# Fitting a helical minibinder to a chalcid wasp salivary peptide

A surface that is greasy in one place and charged in another poses an awkward chemical problem. A binder has to cover the nonpolar side chains closely without stranding the charged ones, which give up favorable contact with water when they are buried. The target here, a salivary secreted peptide from Chalcidoidea, presented both kinds of surface: a hydrophobic helix, and strands where nonpolar residues lay among acids and bases.

Target sequence: MTSQYVFILAVFATLAVTFANNDLIIGDHVAGDRLLQLEHIEKDAAWWGEKGSITRTFEGDTFAKITMVRALDKHDNGHGATAEIIAGGVGHSYVTIKFVSERLRGIDFIVEIYGK

The starting design was a 75-residue minibinder with two helices joined by a short loop.

Starting sequence: SLLREIYRWLRRMTRERLRQTRRQIERIRMFLRAYEEAGMTMPDADAYDRAEIAQLQAYEAALIAIIAELERRLQ

Predicted structure:
Amino acid sequence: MTSQYVFILAVFATLAVTFANNDLIIGDHVAGDRLLQLEHIEKDAAWWGEKGSITRTFEGDTFAKITMVRALDKHDNGHGATAEIIAGGVGHSYVTIKFVSERLRGIDFIVEIYGK
Amino acid sequence: SLLREIYRWLRRMTRERLRQTRRQIERIRMFLRAYEEAGMTMPDADAYDRAEIAQLQAYEAALIAIIAELERRLQ
């Protein structure tokens, strides 16, 4: 009887596990796409506690259209910055991404732009 | 019985979570392949992706074990 309740609780606890992930992934790989641009975006935390912010436009290859964007957060899960596409993206030749950190945290992303 | 219905429901949920976990592992592996096909190395991205795969594989193993135990209890 008790072991049945413990098992059920263990299953619920296991299903409740989440992998916090602040990565931005838009689009998908398609046949024939290639890595157009790979950049490291970083900004140290302000010691006085304000949030950091960076806005960056990635233009890849002038003649390629973007098929996928990945902004990979290098921080520990659950405490990373956010990345948001604010212009362009899949189907365009450019993408503009805004990165915003938590207070007392930096920005540390690897950005991958794929296209064909 | 109610207990068996709970076990069937948990099995269904755990199987779905297992499928989701496997899809995420494969998605990350596709990023690693894209680097290889491009002839590029980015050690920090490689290390991050491999660590995430390892965490997901540990979780996958736990889900597989739970499904096996649920199947045993449902016999």
């Amino acid at each position: 009887m008790t072991s049945q309740y413990v098992f059920i609780l263990a299953v619920f606890a296991t299903l409740a596990v989440t992998f916090a992930n602040n990565d931005l992934i838009i689009g998908d790989h398609v046949a024939g796409d290639r890595l157009l641009q790979l950049e490291h975006i970083e900004k140290d935390a302000a010691w006085w506690g304000e949030k950091g912010s960076i806005t960056r436009t990635f233009e890849g290859d002038t003649f390629a259209k973007i098929t996928m964007v990945r902004a990979l957060d290098k921080h520990d899960n659950g405490h990373g910055a956010t990345a948001e596409i604010i212009a362009g993206g899949v189907g365009h030749s450019y993408v503009t991404i805004k990165f915003v950190s938590e207070r007392l945290r930096g920005i540390d992303f690897i950005v991958e732009i794929y296209g064909k | 019985s109610l207990l068996r219905e709970i076990y069937r429901w948990l099995r269904r949920m755990t199987r779905e979570r297992l499928r989701q976990t496997r899809r995420q592992i494969e998605r990350i592996r596709m990023f690693l392949r894209a680097y290889e096909e491009a002839g590029m190395t980015m050690p920090d991205a490689d290390a991050y992706d491999r660590a995430e795969i390892a965490q997901l594989q540990a979780y996958e193993a736990a889900l597989i074990a739970i499904i096996a135990e649920l199947e045993r209890r449902l016999q």

All structures and binding effects described here were computed, and only experiments could confirm them. Each candidate was made from the best design so far and compared with it. Mutations always refer to the binder.

## Y7→H and T14→K

Together, Y7→H and T14→K were predicted to weaken binding greatly. In the binder's first helix, Y7 had rested against target F7 and I8, while T14 grazed target V11 and L15. The candidate could not be placed reliably on the target. A smaller, more polar ring and a new charge both seem ill suited to this oily surface, though their effects could not be separated.

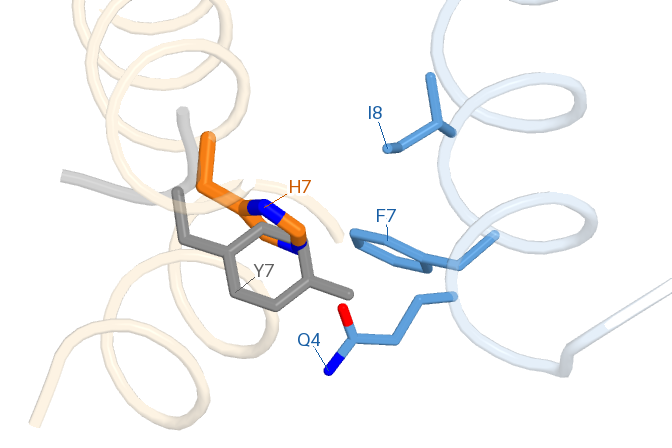
Y7→H beside target Q4, F7 and I8, with the old side chain in gray, the new one in orange and target residues in blue. Dashes in these pictures mark polar contacts in a single prediction; only those that persist from model to model count as bonds in the text.

## L56→I

With L56→I, predicted affinity was lower. L56, in the second helix, had leaned on target F19, and the mutated binder had no dependable docking position. Isoleucine is just as hydrophobic but branches closer to the backbone, so shape may have mattered here.

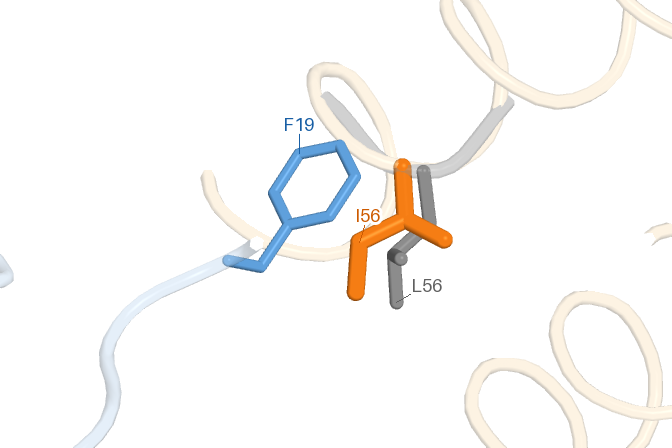
L56→I near target F19, with the variant overlaid on the earlier design's pose.

## D44→E

D44→E left predicted affinity essentially unchanged. Near the start of the second helix, either acid formed a salt bridge with target K74, whose flexible side chain could presumably accommodate the extra length. Binder Y48 lost its contact and backbone hydrogen bond with target D73, at no evident net cost. D44 was retained.

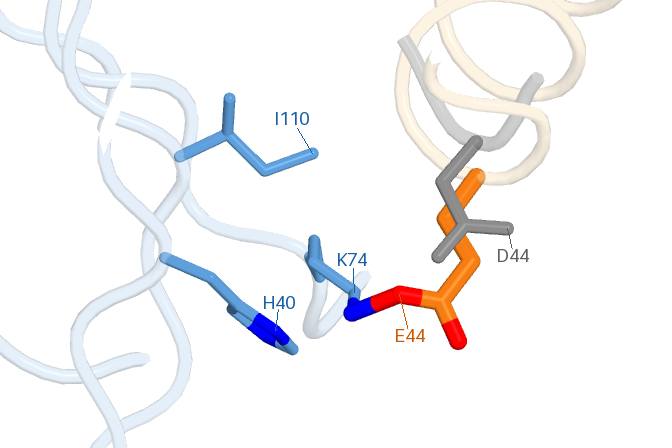
D44→E with target H40, K74 and I110.

## M30→V

M30→V made little difference to predicted binding. The first-helix methionine had reached target H29, which the shorter valine only brushed, while binder Q55 picked up a contact with target F19. The H29 contact looked dispensable, but the mutation was not carried forward.

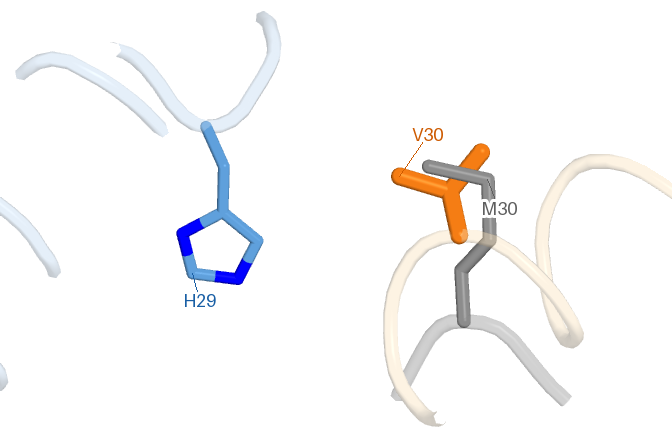
M30→V next to target H29.

## A45→L and Y59→E

Predicted affinity fell with the pair A45→L and Y59→E. Both sites lay in the second helix: A45 against target I110, and Y59 across target T14, V17 and F19, with a hydrogen bond to the T14 backbone. No trustworthy complex emerged. Leucine may have crowded a small space, or glutamate may have been a poor substitute for a broad aromatic ring.

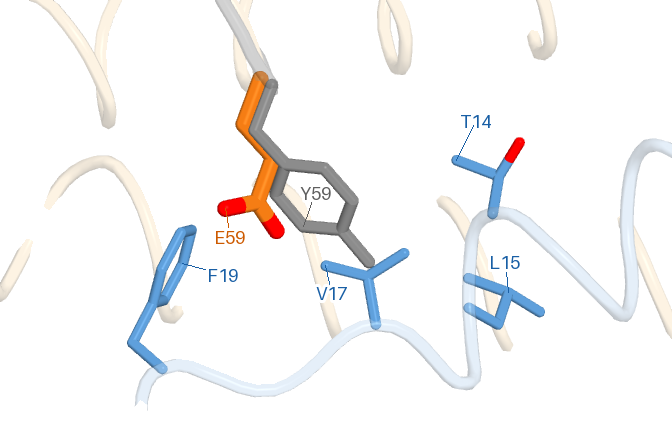
Y59→E with target T14, L15, V17 and F19.

## A38→G and L70→I

Combining A38→G with L70→I gave about the same predicted affinity. Glycine, late in the first helix, kept only a trace of alanine's contact with target L35, while I70 met target F7 as leucine had.

The binder also shifted. Its R27 gained a salt bridge to target D23, R17 a hydrogen bond to the target V17 backbone, and Q24 a contact with target F19. Contacts with target L15, H29 and M68 were lost. These changes apparently balanced, and neither mutation was kept.

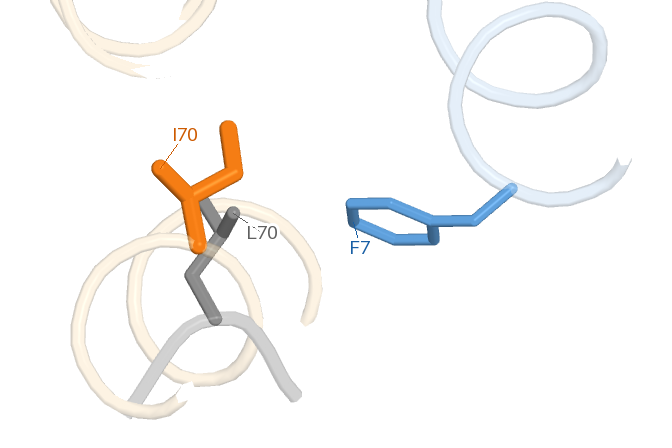
L70→I against target F7.

## D49→W

Predicted binding held roughly steady with D49→W. In the second helix, aspartate had formed a salt bridge with target R70. Tryptophan instead lay against R70 and target L72 and donated a hydrogen bond to target E112. Nearby, the binder gained contacts with target L36, E39 and H40, but its first helix lost some with H29, M68 and Y114. This looked like an even trade, and the starting design remained the best so far.

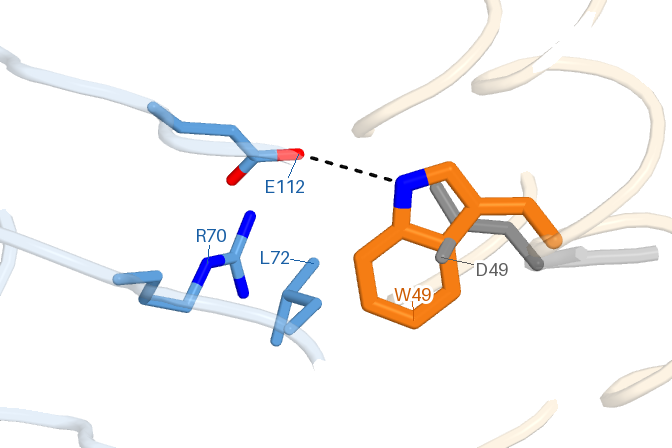
D49→W among target R70, L72 and E112.

## M42→W and Y48→L

The candidate carrying M42→W and Y48→L had lower predicted affinity. From the loop, M42 had touched target L38 and I110. In the second helix, Y48 had spanned target L72, D73 and K74 and hydrogen-bonded to the D73 backbone. The new binding arrangement was uncertain. Either tryptophan's bulk or the loss of tyrosine's ring and hydroxyl could have been responsible.

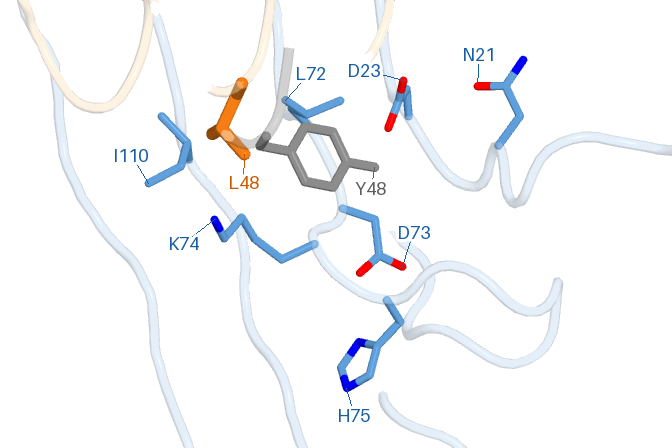
Y48→L with surrounding target residues, including L72, D73 and K74.

## L10→V

L10→V was predicted to weaken binding. This first-helix leucine had nestled among target I8, V11 and F12, and with valine the model found no convincing placement. Valine is shorter and less favorable in helices, suggesting that the site needed reach as well as nonpolar character.

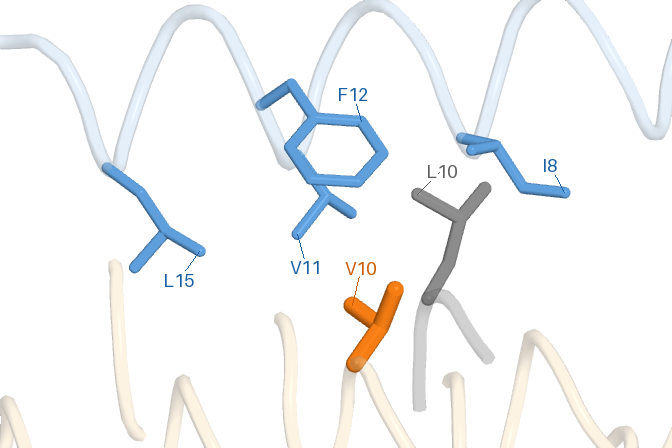
L10→V facing target I8, V11, F12 and L15.

## Y35→R

Y35→R raised predicted affinity substantially. The first-helix tyrosine had contacted target L35 and L38 and hydrogen-bonded to target E112. Arginine preserved both leucine contacts and formed a salt bridge with E112.

Its hydrocarbon stem and charged tip plausibly suited this border between oily and acidic surface. The gain came even though R35 sat near the like-charged target R70 and binder Y48 let go of target D73 and K74. This candidate became the best design so far.

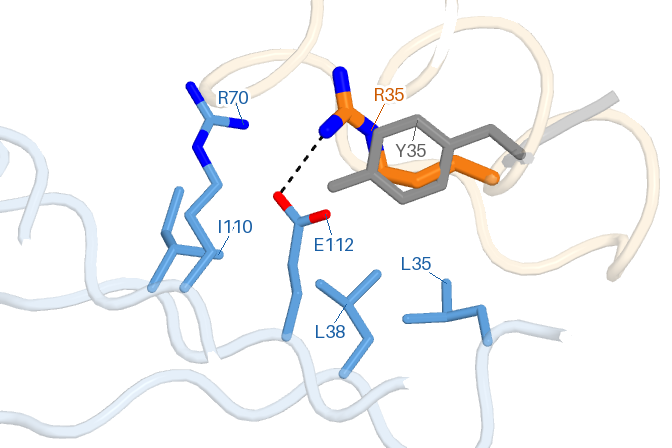
Y35→R with target L35, L38, R70, I110 and E112.

## L10→K and M30→E

Adding L10→K and M30→E sharply lowered predicted affinity. These first-helix mutations put charges where leucine had met target I8, V11 and F12 and methionine had met target H29. The resulting complex was too uncertain to interpret. Lysine in that hydrophobic cluster is the likelier culprit, given the earlier sensitivity of position 10, but glutamate may have contributed.

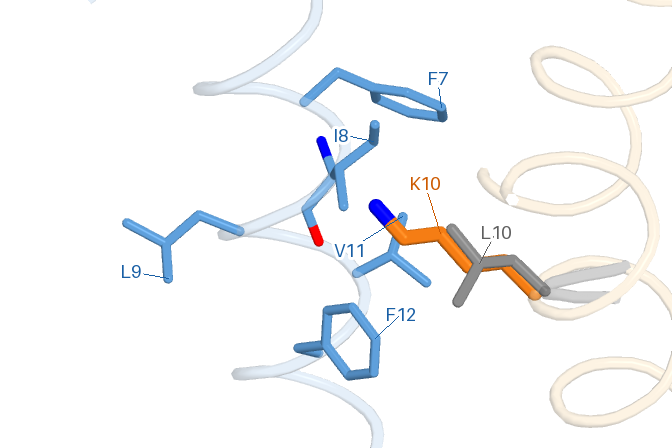
L10→K near target I8, V11 and F12, with the variant superimposed on the earlier design's pose.

## Q55→E

Q55→E had no appreciable effect on predicted affinity. In the best design so far, this second-helix glutamine lay against target F19, whereas glutamate made only glancing contact. That interaction probably contributed little, and Q55 stayed.

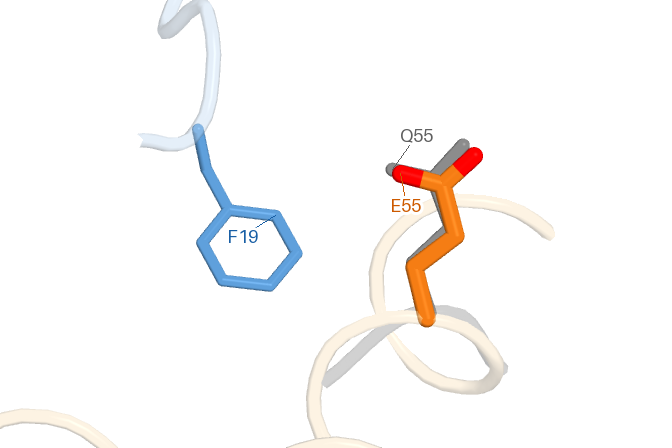
Q55→E beside target F19.

## F31→V and P43→E

A large drop in predicted affinity followed F31→V and P43→E. From the first helix, F31 had fitted against target I25, M68, R70 and Y114, but valine merely skimmed R70, E112 and Y114. Position 43, at the start of the second helix, made no consistent target contact in either form. Losing the ring is the more obvious explanation, although replacing proline could also have altered the backbone.

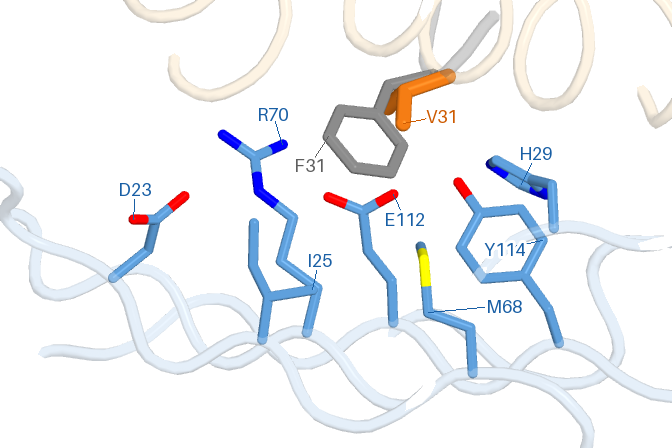
F31→V with nearby target residues, including I25, M68, R70 and Y114.

## R17→E and I66→F

R17→E with I66→F was predicted to weaken binding severely. In the first helix, R17 had touched target L15 and hydrogen-bonded to its backbone. In the second, I66 had sat against target V11 and T14. No reliable bound structure was obtained. Glutamate cannot donate arginine's hydrogen bond and phenylalanine may have been too bulky, but neither was tested alone.

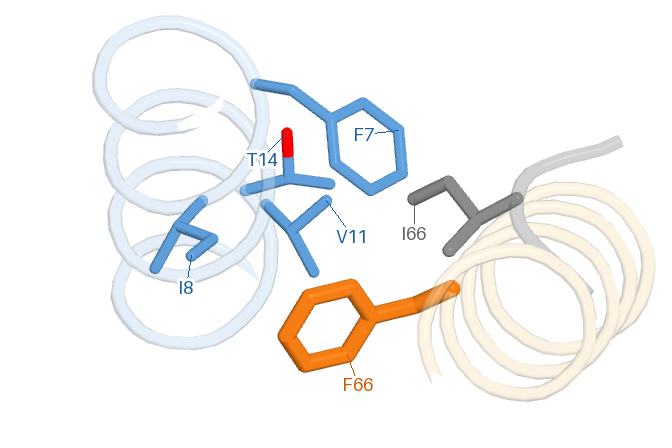
I66→F with target F7, I8, V11 and T14.

## T41→P and E52→Q

Predicted affinity was higher with T41→P and E52→Q. Loop position 41 grazed target L38 both before and after. In the second helix, E52 had lacked a consistent partner, and glutamine only lightly touched target A20. Elsewhere, binder D49 no longer sat close to the like-charged target E112.

The direct contacts explained little. Proline may have stiffened the loop, or less charge repulsion may have helped. Both mutations joined Y35→R in the best design so far.

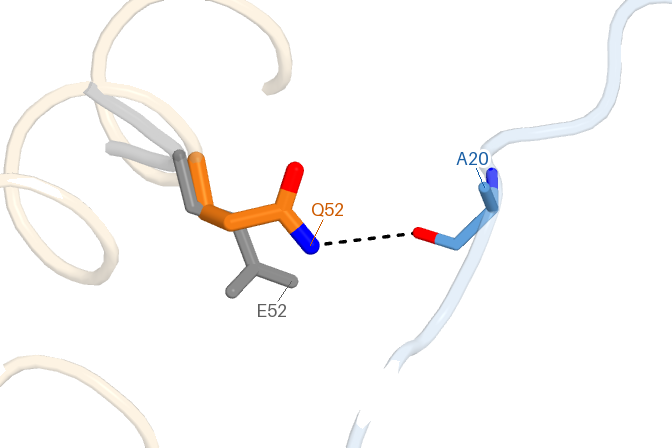
E52→Q near target A20.

## F31→W

F31→W was predicted to weaken binding. Tryptophan retained phenylalanine's contacts with target I25, M68, R70 and Y114 and added a hydrogen bond to target H29. The contacts alone did not account for the loss, though the larger ring may have fitted less comfortably.

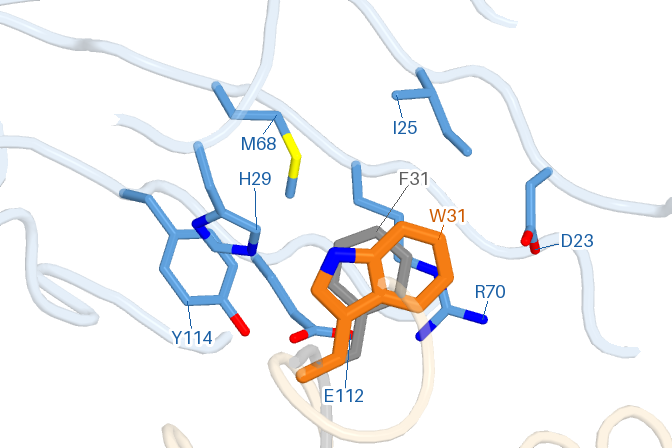
F31→W with neighboring target residues, including I25, H29, M68, R70 and Y114.

## F31→R

With F31→R, predicted affinity was much lower. Arginine gave up phenylalanine's contacts and hydrogen-bonded to the backbone of target D23. Binder Y48 also gained a hydrogen bond to D23, but binder R27, A38 and M40 lost contacts with target I25, L35 and L38, respectively. Taken with the valine and tryptophan candidates, this suggested a site that preferred a nonpolar ring of phenylalanine's size.

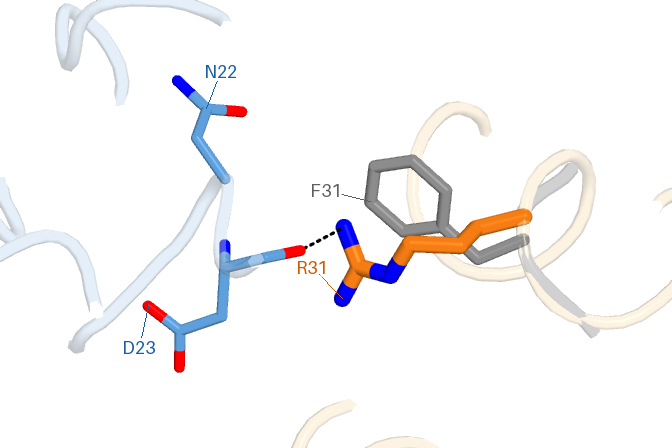
F31→R near target N22 and D23, with the old binder overlaid on the new pose.

## Y48→D

Y48→D brought a steep decline in predicted affinity. By this stage, the tyrosine rested against target N22 and L72 and hydrogen-bonded to the N22 backbone. Aspartate exchanged all of that for a salt bridge with target K74. The ion pair was apparently worth less than the ring and its hydroxyl, which the earlier leucine had also lacked.

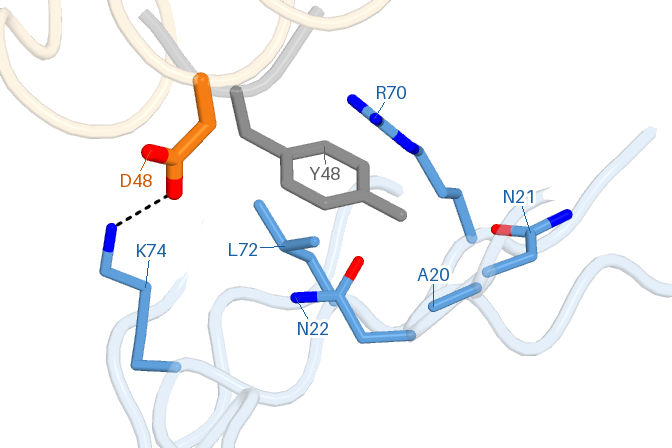
Y48→D with target residues including N22, L72 and K74.

## Y59→K and R73→K

The second-helix mutations Y59→K and R73→K were predicted to weaken binding considerably. K59 still touched target F19 and hydrogen-bonded to the target V17 backbone, but it lost tyrosine's interactions with target T14. K73 stayed against target F7 without arginine's hydrogen bond to target Q4, and binder L3 also lost contact with Q4. Both charged replacements for Y59 fared poorly, hinting that its ring mattered, although each came with a second mutation.

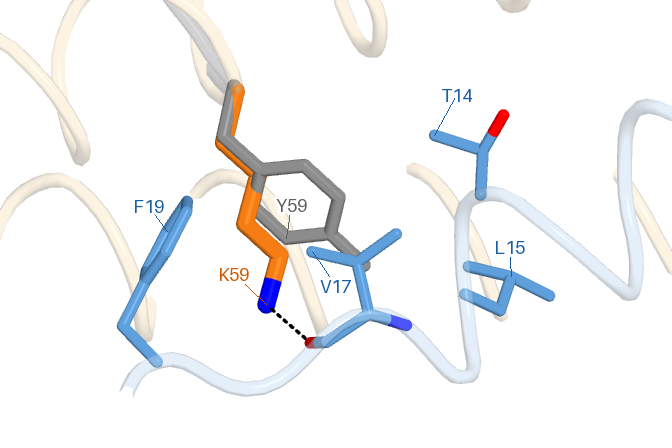
Y59→K with target T14, L15, V17 and F19.

## The resulting design

The best design overall carried Y35→R, T41→P and E52→Q. Its interface was modelled with confidence, and its predicted affinity was far higher than that of the starting design.

Final sequence: SLLREIYRWLRRMTRERLRQTRRQIERIRMFLRAREEAGMPMPDADAYDRAQIAQLQAYEAALIAIIAELERRLQ

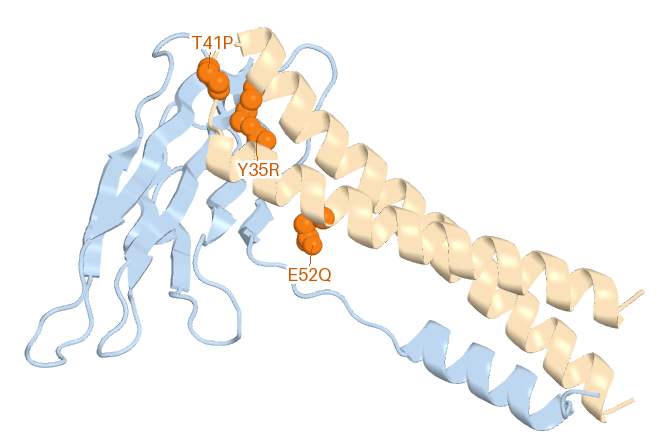
The final complex, with the target in pale blue, the binder in pale orange and the side chains that differ from the start as orange spheres.

## What this target wants from a binder

Along the target's hydrophobic helix and the loop after it, the predictions favored closely fitted nonpolar side chains: leucine at binder position 10 against target I8, V11 and F12, and leucine at 56 against target F19. Binder Y7, R17, Y59, I66 and R73 also covered this region, though the evidence for them came only from paired mutations.

On the strands and adjoining loops, the predictions favored phenylalanine at binder position 31, tyrosine at 48 and, most strikingly, arginine at 35, where it could lie along target leucines and pair with target E112. Proline at 41 and glutamine at 52 helped as a pair. Binder positions 44, 49 and 55 tolerated the substitutions tried, and position 30 accepted valine.

The computed results argued against putting charges into hydrophobic contacts, swapping the leucines at 10 and 56 for β-branched residues, and resizing the ring at 31. A new hydrogen bond or salt bridge looked most useful when the nonpolar fit around it was preserved.